# Shaping an antibody interface with an Asp23/Gls24 family protein

The target was an Asp23/Gls24 family envelope stress response protein from Actinomycetes, possibly a single domain of it.

Target sequence: MTGNPEPAGFGELADRIAQAARDCSGVADLAAGPSGNAGTYLPGRIVRGVVLRDTEVEIHVVARYGPPLPEVAAQVQRAVAPLVPGGAVHVAIDDIVDDTVDDTVDDTATPEPSPRADPG

Starting antibody Fv, with heavy (H:) and light (L:) chains each numbered sequentially: VH: EVQLVQSGAEVKKPGASVKVSCKASGYTSLFLASYWVRQAPGQGLEWIGEIFPFTGGTNFNEKFKSRATLTVDTSTSTAYLELSSLRSEDTAVYYCARVDDRDYWGQGTLVTVSS VL: DIQMTQSPSSLSASVGDRVTITCKASQNINKFLAWFQQKPGKAPKGLIRSASTLESGVPSRFSGSGSGTDFTLTISSLQPEDFATYYCQQSNSASWTFGQGTKVEIK

Backbone model:
Amino acid sequence: MTGNPEPAGFGELADRIAQAARDCSGVADLAAGPSGNAGTYLPGRIVRGVVLRDTEVEIHVVARYGPPLPEVAAQVQRAVAPLVPGGAVHVAIDDIVDDTVDDTVDDTATPEPSPRADPG
Amino acid sequence: EVQLVQSGAEVKKPGASVKVSCKASGYTSLFLASYWVRQAPGQGLEWIGEIFPFTGGTNFNEKFKSRATLTVDTSTSTAYLELSSLRSEDTAVYYCARVDDRDYWGQGTLVTVSS
Amino acid sequence: DIQMTQSPSSLSASVGDRVTITCKASQNINKFLAWFQQKPGKAPKGLIRSASTLESGVPSRFSGSGSGTDFTLTISSLQPEDFATYYCQQSNSASWTFGQGTKVEIK
């Protein structure tokens, strides 16, 4: 494997692409695909969710609940396309999270279940 | 390792065009962009644009977009900058560069535009 | 375009001095800030990428820090070969921009 290690120069490009996706308001985070292995593999690290090919980029994200998913995908495509001009940008939305926390994403140094619950 | 070797100095008249070459040698990824920077005498660095070899896609500093053309010949690993409608303020050293495993820069090409 | 403003534009320093150069971006550029050194008549030489990652072969007296809009290059003990002009450059956007440069001169 050829876990498909990429030359080190791909690392910065992959990092830029990942950050552009994270900066999109509809995106909660990058994701690693259903098998957990989508990413750019580098010495000692992986840039999750960014797969670089010769003429295209595949990006896996977790979307925020709210905007229609096609709008989130388009937002990511618009943010990333200038970083790989002439290349295709494919966006996969692997999951959706309901992150209604405006500035309190939280305080979860330890993940505690929310007891909001309605015990019924 | 990557080495970037540029074509020699040019003297041009206003209104002409110039084409600067930048040949990459050693192992390098053709996915990563080649980019161009210029430096007028006594001035700072000015980014011109970049080209991605496989897609042929480009990004330009808007200042140059109407006059600059970037191309790549992938069979020879050579990038080209062509700048048309030259003016005296285009007198500068023109550099090609790449980010691969680190920054690589060509030696620079002096283009002098004078009447 | 993202504007990059360096401070100071020039400085005079002695061998052994600690030198600090700052670079401010007009908007968030995350960590995608590089520092270059250029001596007269030479191509620029990369020093630091991604704000703080030292390029191979660069002496450890060079360091970078910062994220967002405010970045710093530090030379912990200036050496004779460090008198040069230093440029920051953002690569966050598709249209890269350089700062105007900081000339470090011998006092």

All structures and binding outcomes described here were computed, and none was measured.

## The heavy-chain loops and their light-chain neighbours

The first design combined H:F54G with H:D100S. In CDR-H2, H:F54 had packed against the target's loop residues D54 and T55, while in CDR-H3, H:D100 had formed a backbone-to-backbone hydrogen bond with target G9. Together the edits were predicted to help binding, and this design became the incumbent, the best so far and the base for further edits. H:G54 only grazed T55, and H:S100 kept the bond to G9. Removing a bulky ring or a negative charge may have suited these acidic surroundings, but the two contributions could not be separated.

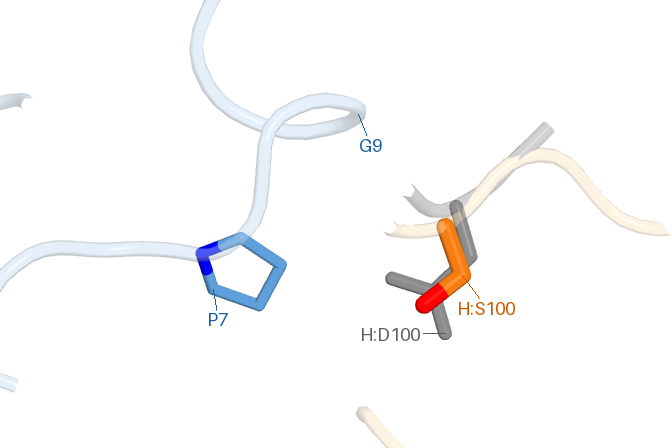
H:D100S near target P7 and G9, with the old side chain in gray, the new one in orange and target residues in blue. Each close-up shows one of several predicted models, with close polar atoms joined by dashes; the text follows the consensus of the predictions, so the two can differ.

The next design paired H:S100G with L:S91G. H:S100 held the bond to G9, and L:S91, in CDR-L3, hydrogen-bonded to the target's helical E12 and, through its backbone, to R16. Predicted affinity fell far below the incumbent's. The variant could not be placed reliably on the target, so its contacts were unknown. Glycine removes the serine hydroxyl and frees the backbone, either of which could have unsettled these bonds.

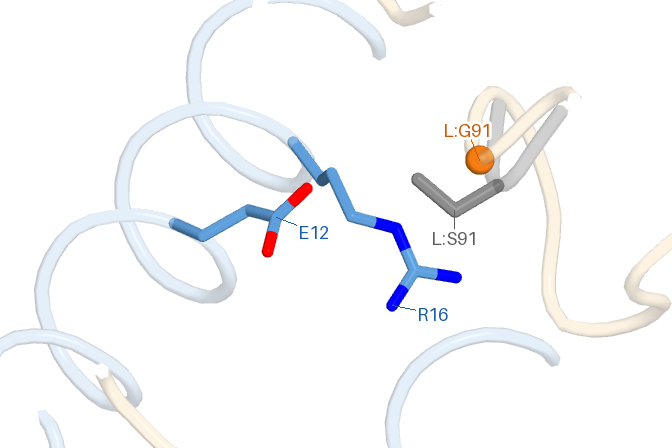
L:S91G beside target E12 and R16, overlaid on the incumbent's pose.

H:G57A added a methyl group in CDR-H2, where the glycine had lightly brushed target P85 and G86. After this edit, the binder was expected to bind much more loosely, and no dependable binding geometry emerged. Since the edit stood alone, the position probably required glycine, either for lack of room or for a backbone conformation that alanine disfavors.

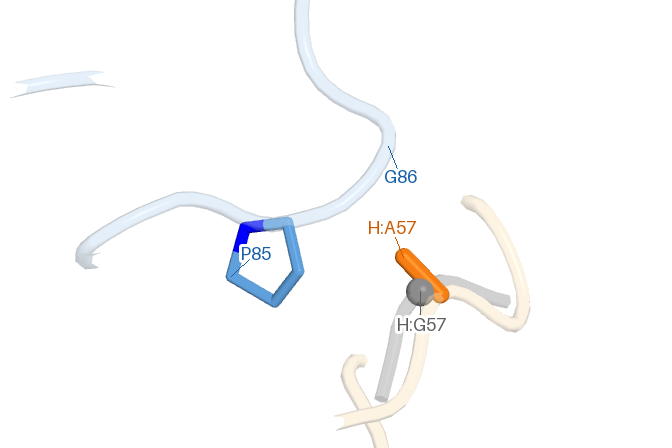
H:G57A beside target P85 and G86, overlaid on the incumbent's pose.

H:S100A was then combined with L:S50G. The heavy-chain serine was the backbone partner of G9, and the CDR-L2 serine lay just within reach of E12. In this variant, the modelled interaction was greatly weakened, and the pose was uncertain. Alanine can still form backbone bonds, so the contacts offered no direct explanation. Both failed replacements of H:S100 had removed its polar group, but each had come with a second edit.

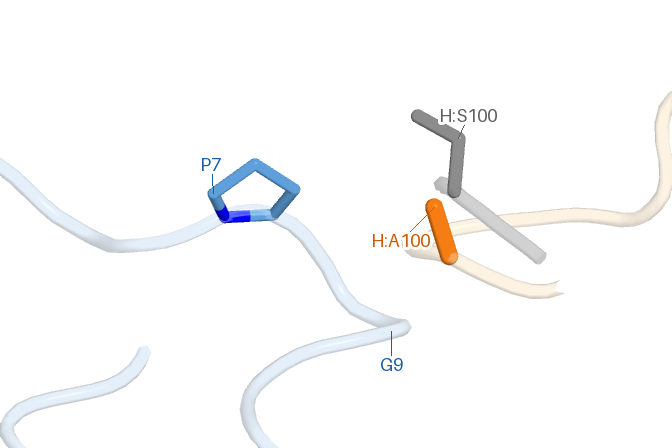
H:S100A near target P7 and G9, overlaid on the incumbent's pose.

## CDR-H1 and the light chain's contacts with the helix

Another design joined H:S29I to L:F32L. H:S29, in CDR-H1, had rested against target F10, and the CDR-L1 ring of L:F32 had lain across D15, R16 and Q19 of the helix. The pair appeared very harmful to predicted binding and yielded no trustworthy pose. Leucine lacks the flat face that phenylalanine can offer to arginine and glutamine, although the branched isoleucine might also have crowded CDR-H1.

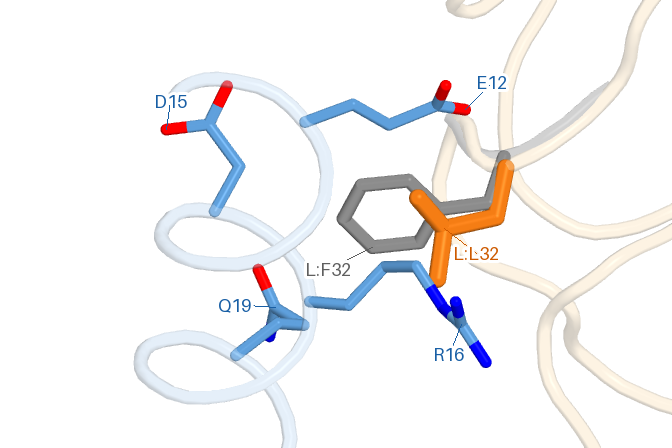
L:F32L against target E12, D15, R16 and Q19, overlaid on the incumbent's pose.

H:D101T and L:S50T altered peripheral residues: the CDR-H3 aspartate had skimmed target A8 and G9, and the serine had skimmed E12. Computed affinity declined steeply from that of the incumbent, and the complex could not be modelled with confidence. Such light contacts did not explain so large a loss, which may have arisen within the antibody's own loops.

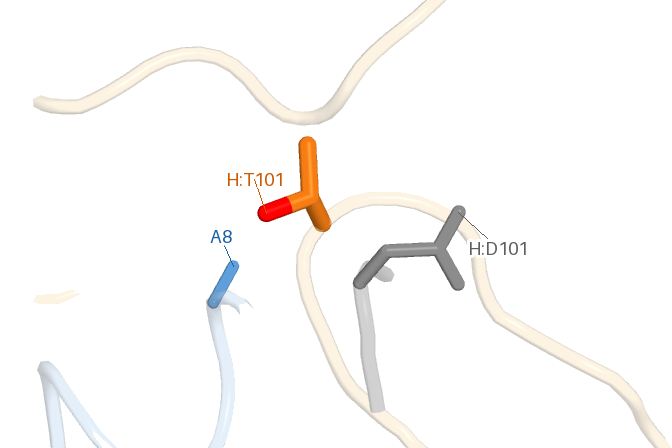
H:D101T near target A8, overlaid on the incumbent's pose.

L:F32L was next paired with L:S50Q, replacing both the ring over D15, R16 and Q19 and the serine near E12. With these edits the binder was predicted to bind far less tightly, again without a reliable pose. The recurrence of L:F32L cast suspicion on the loss of the ring. However, glycine, threonine and glutamine at L:50 had also all accompanied large losses, so neither edit could be singled out.

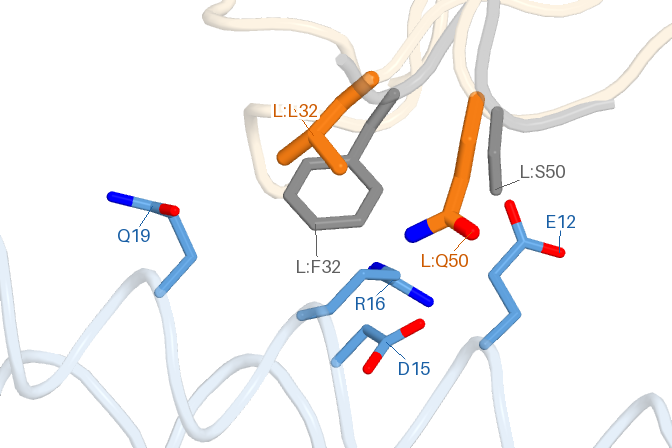
L:F32L and L:S50Q near target E12, D15, R16 and Q19, overlaid on the incumbent's pose.

H:S29G and H:L30P changed adjacent positions in CDR-H1, where the serine had touched F10 and the leucine had made no lasting contact. The modelled interaction was strengthened, and this design became the incumbent. Neither new residue held a steady contact, and H:F31 lost its packing against target D54. The contacts therefore did not account for the gain. Flexible glycine beside rigid proline may have favored a more suitable loop shape.

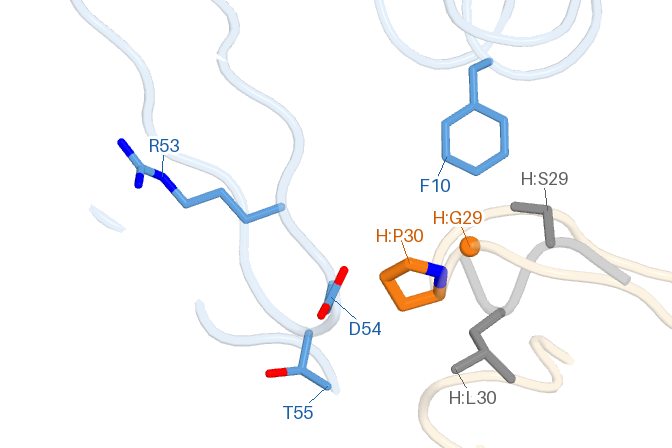
H:S29G and H:L30P near target F10, R53, D54 and T55.

The following design combined H:F31A with H:L32I. H:F31 had no persistent target contact in the incumbent, though it had started out against F10, L13 and L52 to D54, whereas H:L32 packed on F10. The pair was predicted to hurt binding. H:A31 made no steady contact, and H:I32 reached G9 as well as F10. The added packing was evidently not enough, perhaps because the lost ring mattered more than its contacts suggested.

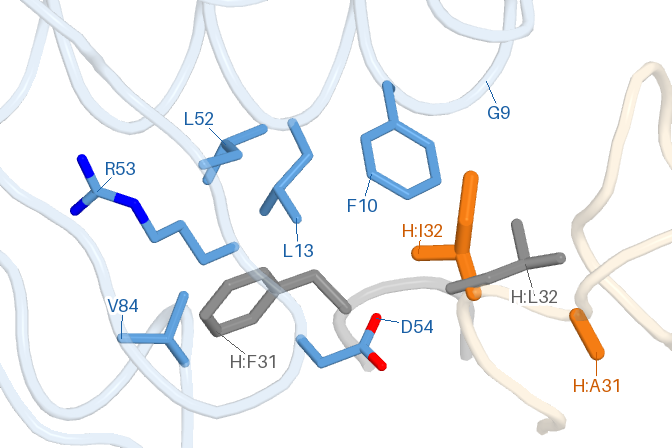
H:F31A and H:L32I near target G9, F10, L13, L52, R53, D54 and V84.

H:F31D replaced the same loosely engaged ring, this time as a single edit. Predicted affinity dropped below the incumbent's, and the aspartate found no stable partner. This isolated a preference for phenylalanine. As with alanine, hydrophobic bulk had been lost, which might otherwise have supported the loop or intermittently covered the target's nonpolar residues.

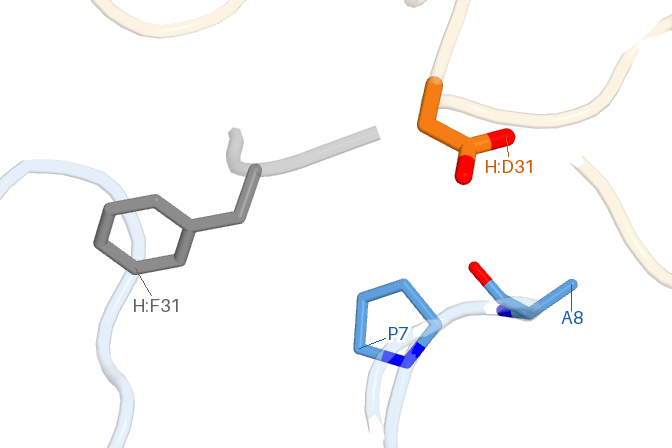
H:F31D near target P7 and A8, with the incumbent overlaid on the variant's pose.

H:G29Y and L:N92F introduced aromatic rings in place of a glycine with no steady contact and a CDR-L3 asparagine at the fringe of target R16 and L83. The resulting binder was expected to bind much more loosely, and its placement was unresolved. Crowding was plausible at either site. Like the earlier isoleucine, tyrosine hinted that H:29 should stay small, though neither had been tested alone.

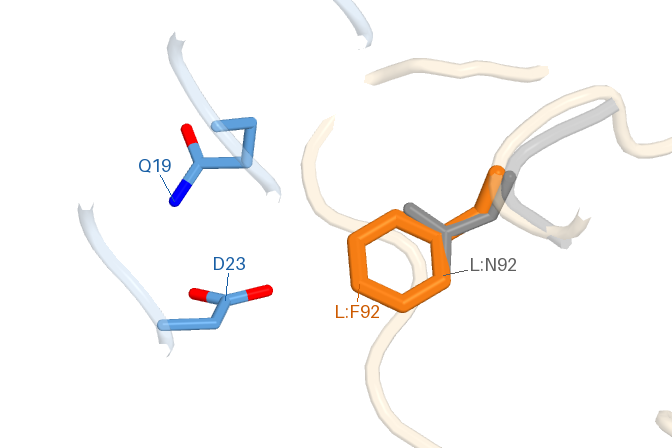
L:N92F near target Q19 and D23, overlaid on the incumbent's pose.

L:F32L was combined with L:S91N, changing the ring across D15, R16 and Q19 and the serine bonded to E12 and R16. The computed interaction was severely weakened. L:N91 retained both bonds and packed against those residues, but L:L32 reached only R16 and Q19. L:K31 lost its packing and salt bridge with D15, and H:S100 lost its bond to G9, while H:F31 gained contact with D54 and T55. The binder seemed to have shifted at the expense of its polar anchors, consistent with a role for the L:F32 ring, although the larger asparagine could have contributed.

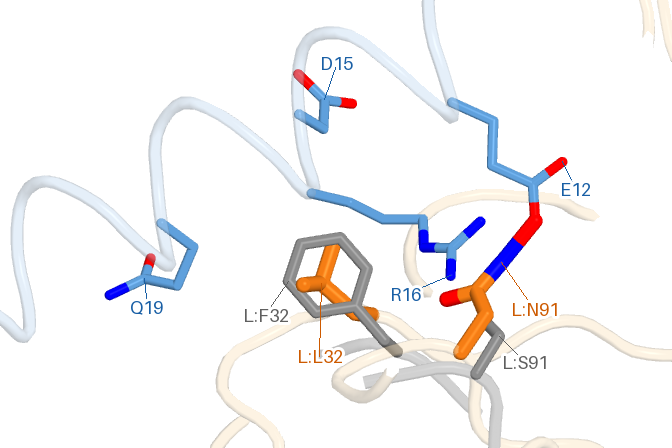
L:F32L and L:S91N against target E12, D15, R16 and Q19.

## The heavy-chain face and the interface rim

H:F52D replaced a CDR-H2 ring that had packed on target P85. The edit was predicted to damage binding badly, and no convincing pose was found. Aromatic rings pack well against proline, whereas a carboxylate is costly to bury, so this single edit pointed to a need for nonpolar cover at P85.

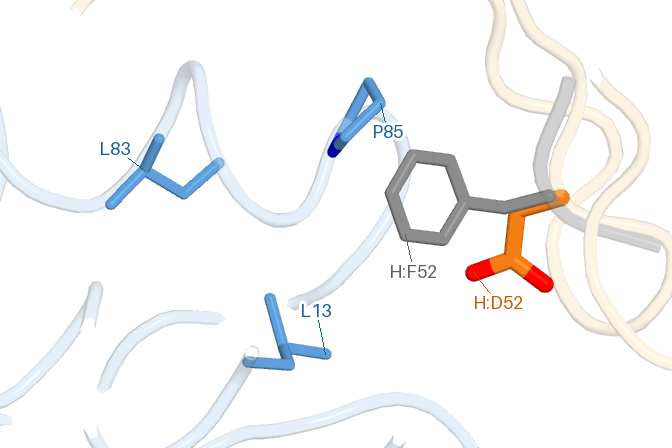
H:F52D near target L13, L83 and P85, overlaid on the incumbent's pose.

H:F31G was paired with L:S93T. The phenylalanine lacked a steady contact, and the CDR-L3 serine had hydrogen-bonded to R16 through its backbone. Modelled affinity declined relative to the incumbent. H:G31 made no lasting contact, and L:T93 merely brushed R16 and L83. The lost hydrogen bond may have mattered, but the result also matched the other removals of the H:31 ring.

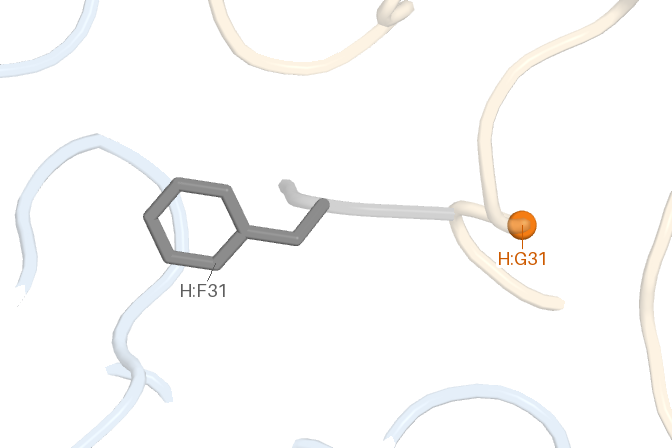
H:F31G, with the incumbent overlaid on the variant's pose and no target residue close enough to draw.

H:L32D put a charged side chain in place of the leucine that had packed on F10. After this edit, the binder was expected to bind more tightly, and the design became the incumbent. The aspartate itself made no steady contact, but H:F31 now packed against target T55 and V57. Giving up the hydrophobic contact with F10, which isoleucine had retained, may have let the loop seat its neighbouring ring better.

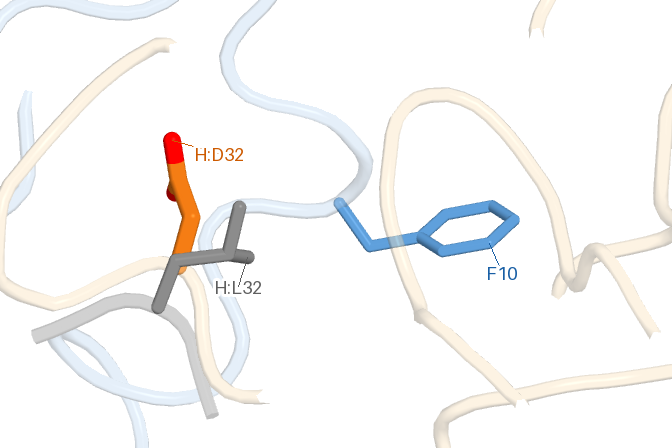
H:L32D near target F10.

H:D101V was combined with L:E55S, removing an aspartate that grazed G9 and a CDR-L2 glutamate with no regular target contact. In this variant, the predicted interaction was weakened. H:V101 still grazed G9 and L:S55 remained unengaged, leaving the loss unexplained by contacts. Both threonine and valine at H:101 had accompanied declines, suggesting a structural role for the aspartate without establishing one.

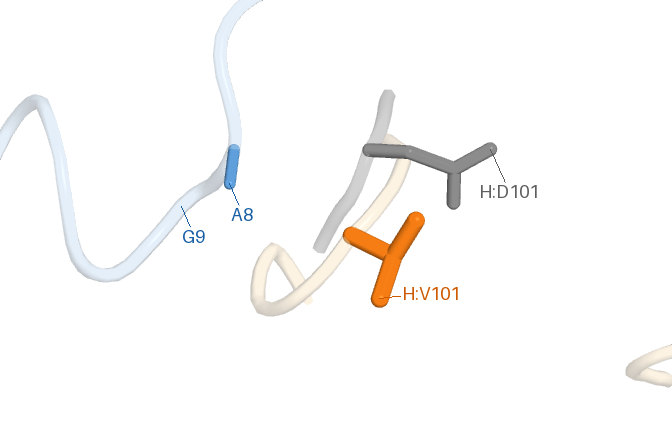
H:D101V near target A8 and G9, with the incumbent overlaid on the variant's pose.

## What the target asks of a binder

The best design carried H:S29G, H:L30P, H:L32D, H:F54G and H:D100S, with the light chain unchanged. It was predicted to bind far better than the starting antibody, through a confidently modelled interface.

Final sequence: VH: EVQLVQSGAEVKKPGASVKVSCKASGYTGPFDASYWVRQAPGQGLEWIGEIFPGTGGTNFNEKFKSRATLTVDTSTSTAYLELSSLRSEDTAVYYCARVSDRDYWGQGTLVTVSS VL: DIQMTQSPSSLSASVGDRVTITCKASQNINKFLAWFQQKPGKAPKGLIRSASTLESGVPSRFSGSGSGTDFTLTISSLQPEDFATYYCQQSNSASWTFGQGTKVEIK

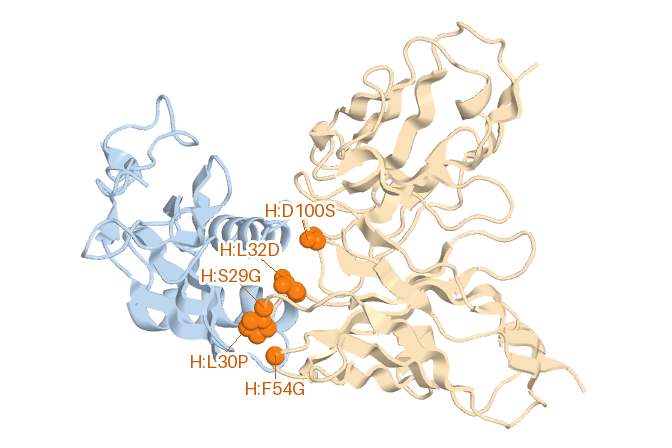
The final complex, with the target in pale blue, the binder in pale orange and side chains that differ from the start as orange spheres.

Along the target's helix, the predictions favored complementary charges and polar groups around an aromatic ring. L:R49 and L:K31 formed salt bridges with E12 and D15, L:N30 hydrogen-bonded to Q19 and D23, and L:F32 covered D15, R16 and Q19. Small serines at L:91 and L:93 offered their backbones to R16, with L:S91 also bonding to E12. Of these, the L:R49, L:K31 and L:N30 contacts were never tested by an edit.

On the heavy-chain side, the predictions favored phenylalanine at H:31 and H:52. In the final model, H:F31 lay against L13, L52, T55, E56, V57 and V84, with H:P30 on D54, while H:F52 covered P85. H:T55 and H:N59 bonded to the backbone of P85 and P82, and L:A94 packed on P82. The favored loops had glycine at H:29, H:54 and H:57, aspartate at H:32 and serine at H:100, and did not need to pack on F10.

The clearest edits to avoid, each predicted to be harmful on its own, were aspartate in place of either heavy-chain ring and even a methyl group at H:57. Paired edits also argued, less directly, against bulk at H:29 or L:92, leucine at L:32, and replacing L:S50, L:S91, L:S93, H:S100 or H:D101.